The target is a MORN repeat-containing protein from Marseilleviridae.

Target sequence: MERFLAYQERVSVSCVFPETEEREEFEVGAQHTIYRRENFVKGTQTRQGKSLVRTTTIKWQLGEWGMTSKNFVVEQRGTYDNNELSGYFVSETFSEILGKRTRICWNEWLYLGGERIKKY

Starting nanobody, numbered sequentially along the chain: QVQLQESGGGLVQAGGSLRLSCAASGNIFRTNVMGWYRQAPGKEREFVAGISQGGDADYADSVKGRFTISRDNAKNTVYLQMNSLKPEDTAVYYCAVLVIDPRRGSVIESYWGQGTQVTVSS

Here is the predicted structure of the unmutated complex.
């Protein structure tokens, strides 16, 4: 009977899922920006969960209504599992004029264990 | 509202130097890039040099090695040191402040000076 009770105490194991946190980082250069919004295992540098990276190239144009900007934007979205891409990965390219985005191209892949296994 | 005041333009002989200054007045606490653009008669306005708040600088290929951009964040002032000037550098030089949304990666607002003439004679 004592061994049985000790066994029950030892079998009382909780499943622990890693807590994650979202981090935002940005870099602002003279004619570009890089924005990252990525999820990490809390307290570590291990990527776990959704990732967004947006790279913007800024170009100025003198238009009919004065100076305007034309931005060239590349957005990359994926999901990480223990620092490896896993699941769908999307790379989207836009032009952006006066806040209006026009898609230029779209690329989508499937990853398993960090390896690209299918392109759509 | 941001106002820009440019100074330092003028007439100089080829091979000479000029230093442009541009002071921004008003509230520019938001993320920004300061820079210089130029426009020669009959041509489009072109990028010359720009510098972020963190000191990251970029230059047009035509001016690399000859021009140096710097900024004083406490004075909200940007400088362009122009050395080894050539007749093709003749233009109106415009100061600009570009307000950046770092999350969107977009320019929210732009402020422009009225321009200062730089003339490089042979």
């Amino acid at each position: 009977m004592e061994r049985f009770l000790a066994y029950q105490e030892r079998v009382s194991v909780s499943c622990v899922f890693p807590e994650t946190e979202e981090r935002e980082e940005f870099e602002v250069g003279a004619q570009h920006t890089i924005y990252r919004r990525e999820n990490f295992v809390k307290g570590t540098q291990t990527r776990q969960g959704k990732s967004l990276v947006r790279t913007t190239t800024i170009k100025w144009q003198l238009g009919e209504w004065g100076m305007t900007s034309k931005n060239f934007v590349v957005e990359q979205r994926g999901t990480y599992d223990n620092n490896e891409l896993s699941g769908y990965f999307v790379s989207e390219t836009f032009s952006e004029i006066l806040g209006k985005r026009t898609r230029i191209c779209w690329n989508e892949w499937l990853y398993l264990g960090g390896e690209r296994i299918k392109k759509y | 509202q941001v106002q820009l005041q440019e100074s330092g333009g003028g007439l100089v002989q080829a091979g000479g130097s000029l230093r442009l200054s541009c002071a921004a007045s008003g509230n520019i606490f938001r993320t920004n890039v300061m820079g210089w653009y130029r426009q020669a008669p009959g041509k489009e306005r072109e990028f010359v040099a720009g510098i972020s708040q963190g000191g990251d600088a970029d230059y047009a290929d035509s001016v690399k090695g000859r021009f140096t951009i710097s900024r004083d964040n406490a004075k909200n002032t940007v400088y362009l040191q122009m050395n080894s000037l050539k007749p093709e550098d003749t233009a109106v030089y415009y100061c600009a402040v570009l307000v950046i949304d770092p999350r969107r990666g977009s320019v929210i607002e732009s402020y422009w000076g009225q321009g200062t003439q730089v003339t490089v004679s042979s």

None of these binders has been made or assayed, so every structure and binding effect is a prediction.

The first mutant, p.Val33Arg in the binder's CDR1, is predicted to be harmful. Valine rests against target Ala30, whereas with arginine the complex cannot be modelled reliably. A long, charged side chain probably fits poorly against so small and nonpolar a partner. The starting design remains the template, the best design so far, on which the next mutant is built.

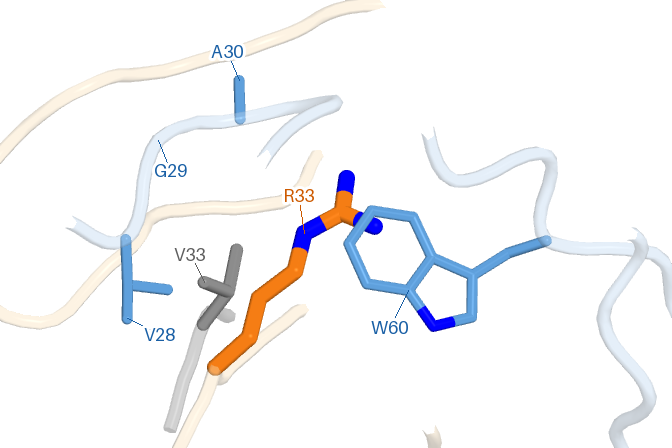
The p.Val33Arg swap, with the old side chain in gray, the new one in orange, and target Val28, Gly29, Ala30 and Trp60 in blue. Throughout, dashed lines are the polar contacts of just the one model drawn; only those that persist from model to model count as bonds in the text.

Combining p.Asp56Ser and p.Ala57Thr in CDR2 with p.Val107Leu in CDR3 is predicted to be helpful. Binder Val107 lies against target Ile58 and Trp60; leucine keeps Trp60 and exchanges Ile58 for Met67. Binder Arg45 also gains contact with target Leu62. Position 56 only grazes the target before and after, and position 57 has no steady partner. Leucine's longer reach may suit this hydrophobic patch, though its share of the gain cannot be separated out. All three swaps enter the template.

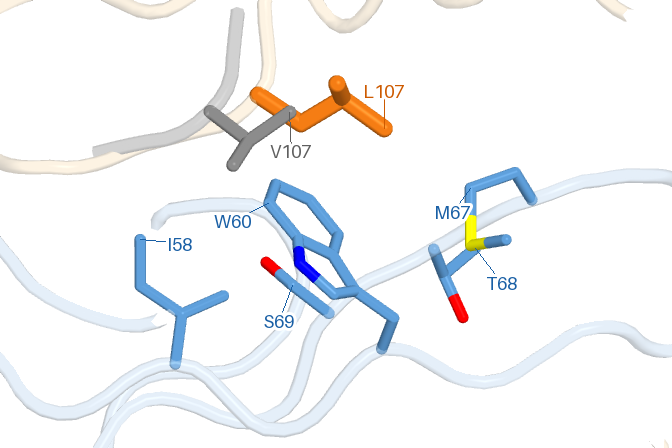
The p.Val107Leu swap beside target Ile58, Trp60 and Met67.

In CDR3, p.Arg103Trp is predicted to be very harmful. Arginine forms a salt bridge with target Glu24 and lies against Phe26 and Tyr35. Tryptophan keeps the Tyr35 contact and a backbone hydrogen bond to target Arg54, but loses Glu24 and Phe26. A large neutral ring apparently cannot replace a flexible chain with a charged tip, and the template keeps arginine.

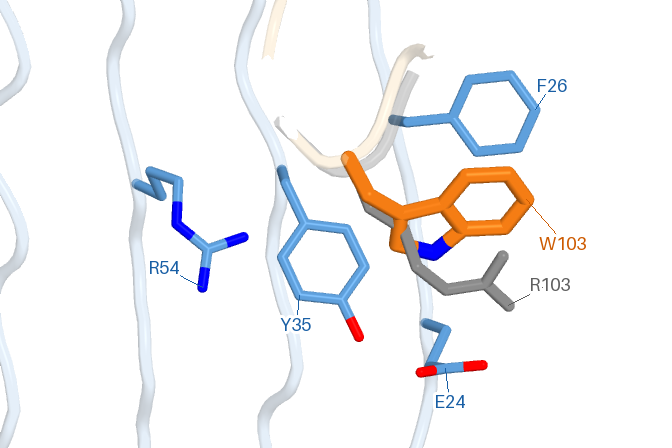
The p.Arg103Trp swap among target Glu24, Phe26, Tyr35 and Arg54.

A mutant with p.Leu98Glu, p.Ser106Glu and p.Leu107Met, all in CDR3, is predicted to be severely harmful. In the template, both leucines touch target Trp60, with Leu107 also reaching target Met67, while the serine brushes target Asn71. The mutant has no dependable binding geometry and is dropped. Two new negative charges near a hydrophobic patch may be costly, but no single swap can be blamed.

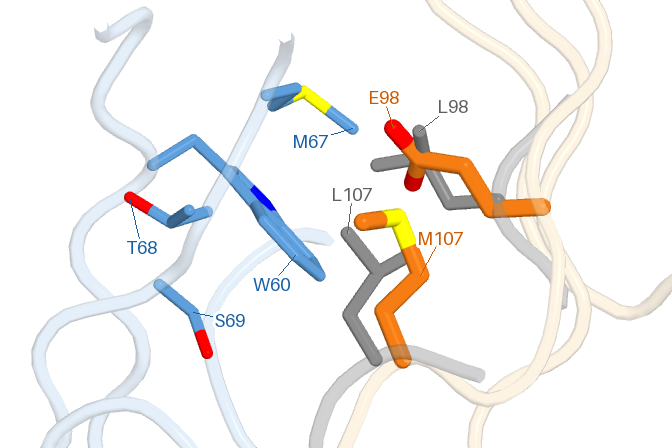
The p.Leu107Met and p.Leu98Glu swaps near target Trp60, Met67, Thr68 and Ser69.

Together, the CDR3 swaps p.Pro102Thr, p.Gly105Arg and p.Leu107Lys are predicted to be very harmful. They alter a proline that sits against target Phe26, a glycine whose backbone hydrogen-bonds to target Asn71, and the leucine on target Trp60 and Met67. The mutant's placement is too uncertain to read new contacts. A changed loop shape and charge at a nonpolar site are both plausible causes. The template stands.

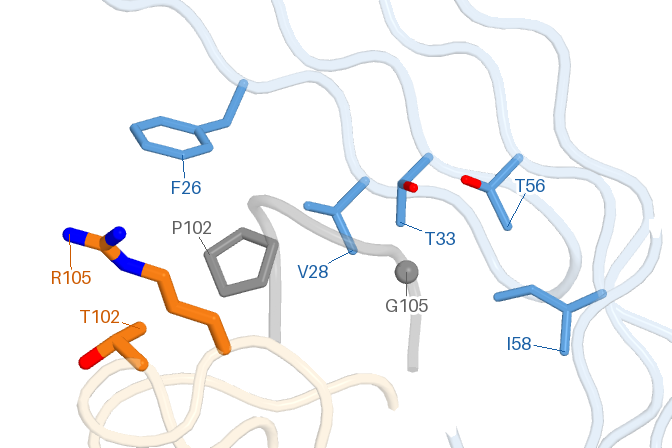
The p.Gly105Arg and p.Pro102Thr swaps, laid onto the template's pose, with target Phe26, Val28, Thr33, Thr56 and Ile58.

Pairing p.Thr31Ile in CDR1 with p.Leu107Ile in CDR3 is predicted to be harmful. Position 31 loses its contact with target Val28. Isoleucine at 107 gives up target Met67 and meets Ile58 and Trp60, just as valine does. Both branch close to the backbone, which may direct them differently from leucine, although either swap could cause the setback. Neither is kept.

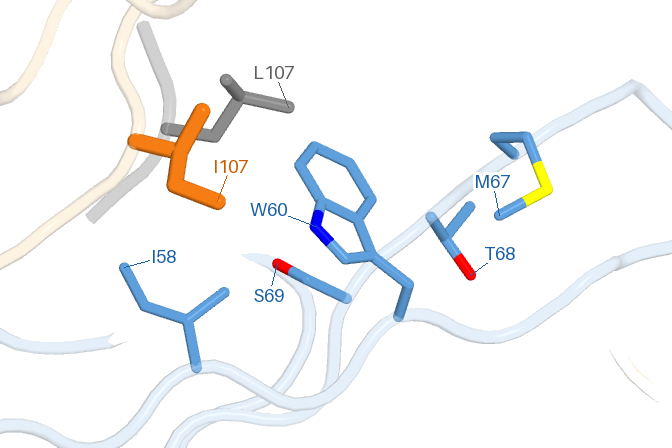
The p.Leu107Ile swap beside target Ile58, Trp60 and Met67.

The mutant carrying p.Asp58Leu in CDR2 and p.Arg104Tyr in CDR3 is predicted to be helpful. Where aspartate only skims target Ala30 and Gln31, leucine settles against Gln31, which binder Phe47 no longer contacts. Binder Arg104 makes a salt bridge with target Glu96 but also sits near the positive charge of target Arg101. Tyrosine gives up both, lies against target Arg54 and preserves the backbone hydrogen bond to target Thr56. Relief of repulsion and better packing may each contribute, and both swaps join the template.

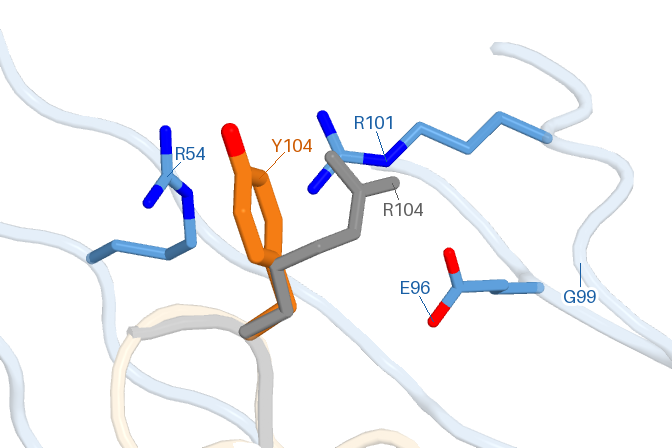
The p.Arg104Tyr swap with target Arg54, Glu96, Gly99 and Arg101.

On its own, p.Gly50Leu in CDR2 is predicted to be helpful. Glycine makes only glancing contact with target Ala30, while leucine reaches target Trp60. The added side chain probably fills empty space and buries more of that aromatic ring. This mutant becomes the template.

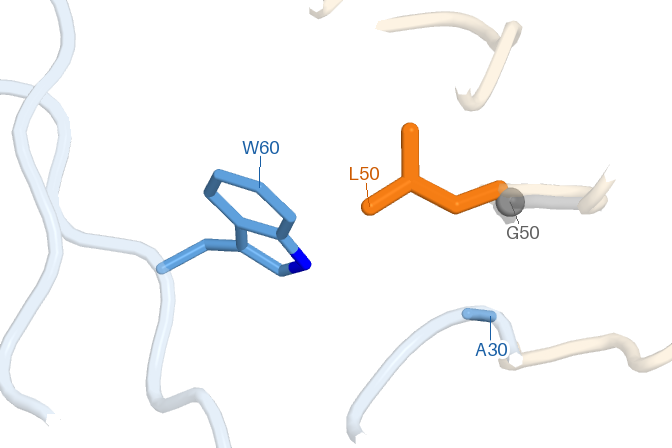
The p.Gly50Leu swap with target Ala30 and Trp60.

Making p.Ser52Trp in CDR2 alongside p.Pro102Ile in CDR3 is predicted to be strongly harmful. Serine hydrogen-bonds to the backbone of target Val28 and fits against Gly29, and proline contacts target Phe26. No trustworthy arrangement emerges for the mutant, which is set aside. Tryptophan may be too bulky for serine's close approach, and removing proline may loosen its loop.

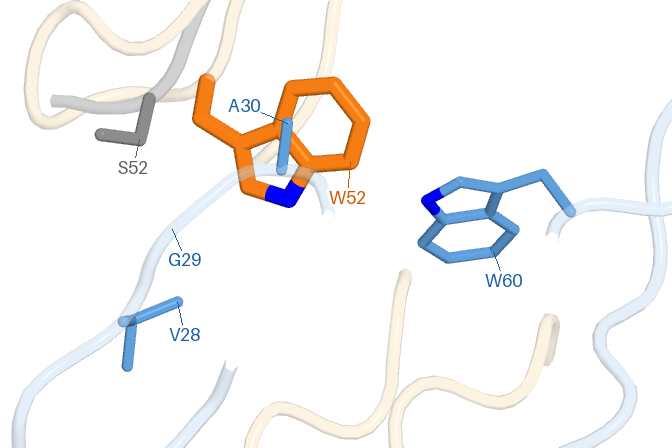
The p.Ser52Trp swap near target Val28, Gly29, Ala30 and Trp60.

The CDR2 swap p.Thr57Trp is predicted to be harmless, leaving binding about the same. Either side chain scarcely reaches target Ala30, suggesting a peripheral position with room for bulk but little to gain from it. The template retains threonine.

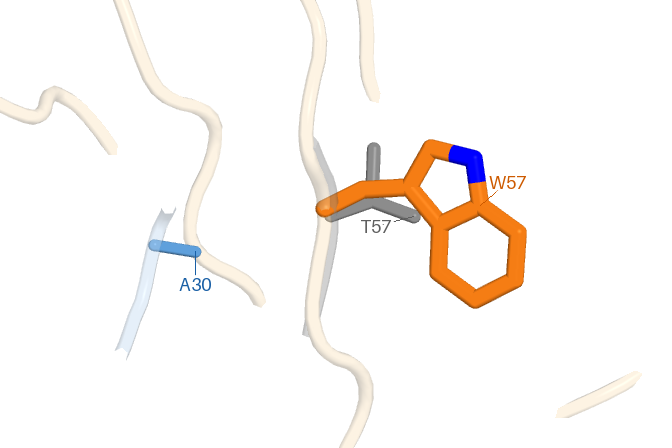
The p.Thr57Trp swap with target Ala30.

Also in CDR2, p.Ser52Ile is predicted to be very harmful. Isoleucine touches target Gly29 and Ala30 but has no hydroxyl to bond with the Val28 backbone. Its neighbors suffer too: binder Val33 loses target Ala30, and binder Ser56 loses the contact with target Gly29 and the hydrogen bond to the Ala30 backbone that it has in the current template. A small polar residue seems necessary for these surfaces to meet closely, which also fits the tryptophan mutant. Serine stays.

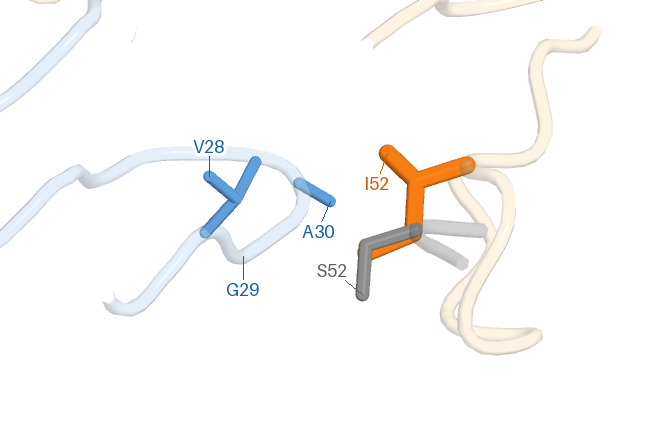
The p.Ser52Ile swap beside target Val28, Gly29 and Ala30.

The combination of p.Leu50Gly in CDR2 with p.Leu98Phe and p.Leu107Ile in CDR3 is predicted to be harmful. Glycine hardly reaches target Trp60, and isoleucine loses that ring while keeping target Met67 and Thr68. Phenylalanine retains the partners of binder Leu98, target Trp60 and Met67. Elsewhere, binder Val33 and Tyr37 shift from target Ala30 and Met67, respectively, onto Trp60, with Tyr37 also hydrogen-bonding to its backbone, while binder Ile100 loses touch with it. The new contacts apparently do not repay the losses, and undoing the helpful swap at 50 is a likely contributor. The template is unchanged.

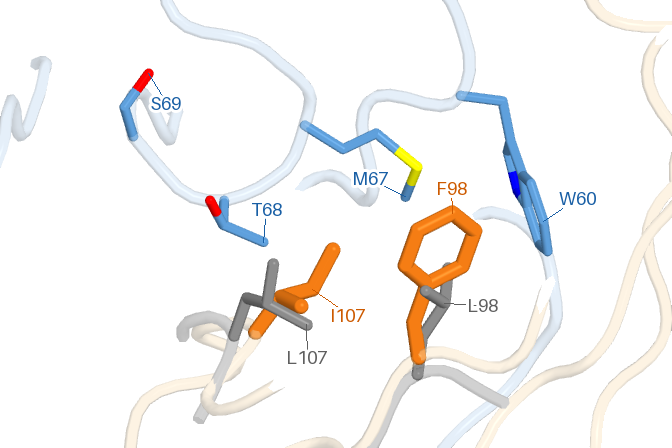
The p.Leu107Ile and p.Leu98Phe swaps with target Trp60, Met67, Thr68 and Ser69.

Taken alone, p.Leu98Glu in CDR3 is predicted to be harmful. Glutamate touches target Trp60 and Met67 just as leucine does, so the partners alone do not explain the result. The likely cost is removing water from a carboxylate without offering it an opposite charge. Leucine remains in the template.

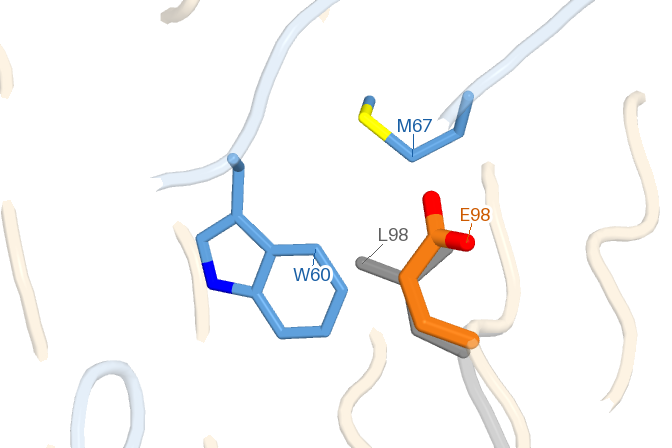
The p.Leu98Glu swap against target Trp60 and Met67.

Further along CDR3, p.Gly105Tyr is predicted to be severely harmful. The glycine backbone hydrogen-bonds to target Asn71, whereas the mutant cannot be placed on the target with confidence. The loop may need glycine's small size or its unusual backbone angles, a reading consistent with the earlier mutant containing arginine here. The swap is discarded.

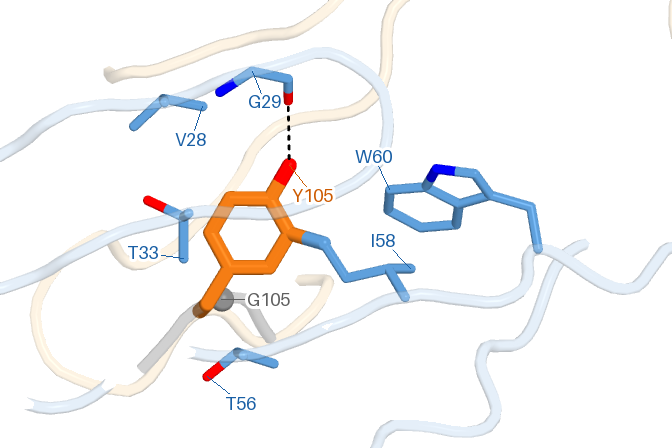
The p.Gly105Tyr swap with target Val28, Thr33, Thr56, Ile58 and Trp60.

At the adjacent position, p.Ser106Leu is predicted to be harmless but brings no clear gain. Serine lightly touches target Asn71, while leucine meets target Glu96 and Gly99. These added contacts may be worth little because a charged residue and a glycine offer scant hydrophobic surface. The template keeps serine.

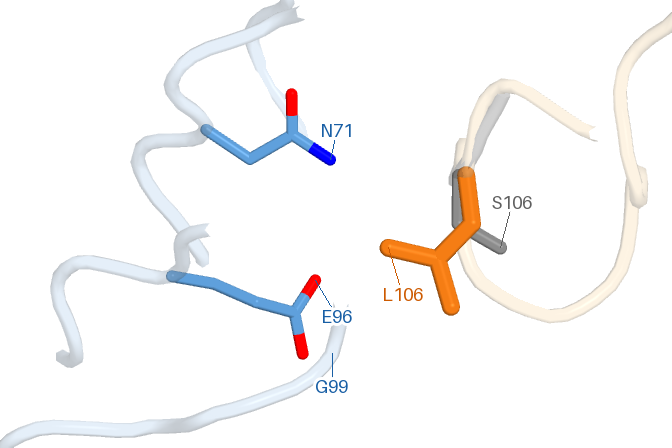
The p.Ser106Leu swap near target Asn71, Glu96 and Gly99.

A mutant joining p.Thr31Trp in CDR1 to p.Leu98Phe and p.Ser110Gln in CDR3 is predicted to be harmless, about level with the template. Tryptophan keeps target Val28 and adds Phe26, and phenylalanine stays on target Trp60 and Met67. Glutamine turns a faint contact with Met67 into close packing and a hydrogen bond to its backbone. Binder Ile100 also gains target Val28. The contacts do not explain why these additions yield no benefit, and the swaps are not carried forward.

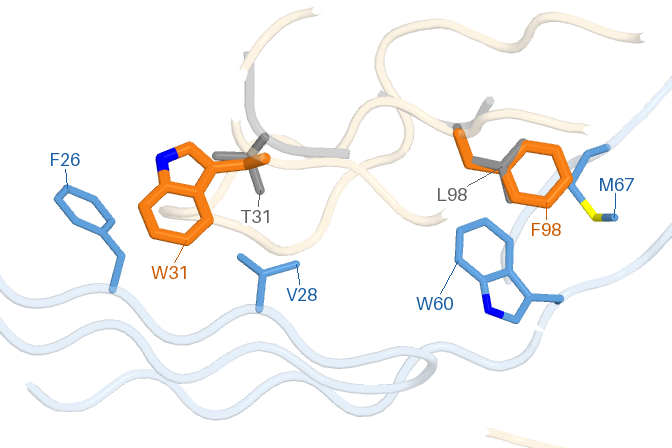
The p.Leu98Phe and p.Thr31Trp swaps with target Phe26, Val28, Trp60 and Met67.

The best design overall is the template carrying p.Gly50Leu, p.Asp56Ser, p.Ala57Thr, p.Asp58Leu, p.Arg104Tyr and p.Val107Leu. It is predicted to bind far better than the starting nanobody, and its interface is modelled with confidence.

Final sequence: QVQLQESGGGLVQAGGSLRLSCAASGNIFRTNVMGWYRQAPGKEREFVALISQGGSTLYADSVKGRFTISRDNAKNTVYLQMNSLKPEDTAVYYCAVLVIDPRYGSLIESYWGQGTQVTVSS

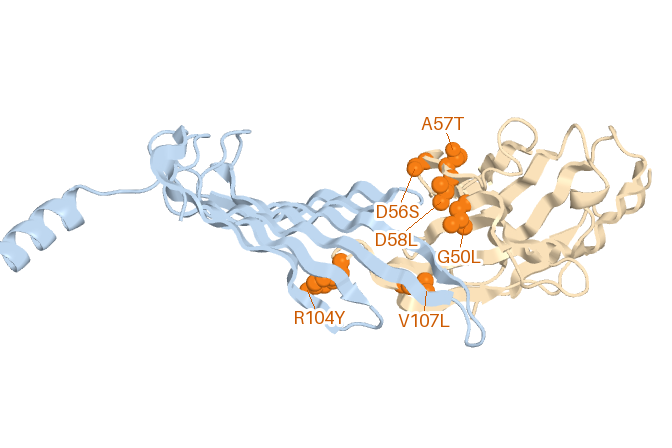
The whole final complex, with the target in pale blue, the binder in pale orange and the side chains that differ from the start as orange spheres.

The predictions favor a binder that surrounds target Trp60 and Met67 with hydrophobic side chains. Binder Leu50, Leu98, Ile100 and Leu107 form this cluster, while framework Tyr37 and Trp112 cover target Leu62 and Met67. Leucine at 50 is the only gain isolated by a single swap. Phenylalanine appears tolerable at 98, and the preference for leucine at 107 rests on combined swaps.

Around this cluster, the predictions favor a small hydrogen-bonding serine at binder position 52, glycine at 105, and arginine at 103 to pair with target Glu24. Binder Ser56, Leu58 and Tyr104, all uncharged replacements for charged residues, have support only in combination, as does keeping Pro102. The changes to avoid are charge at binder positions 33 and 98, bulk at 52 and 105, and loss of the salt bridge at 103. Larger side chains at 57 and 106 are tolerated, but extra contact alone does not ensure better predicted binding.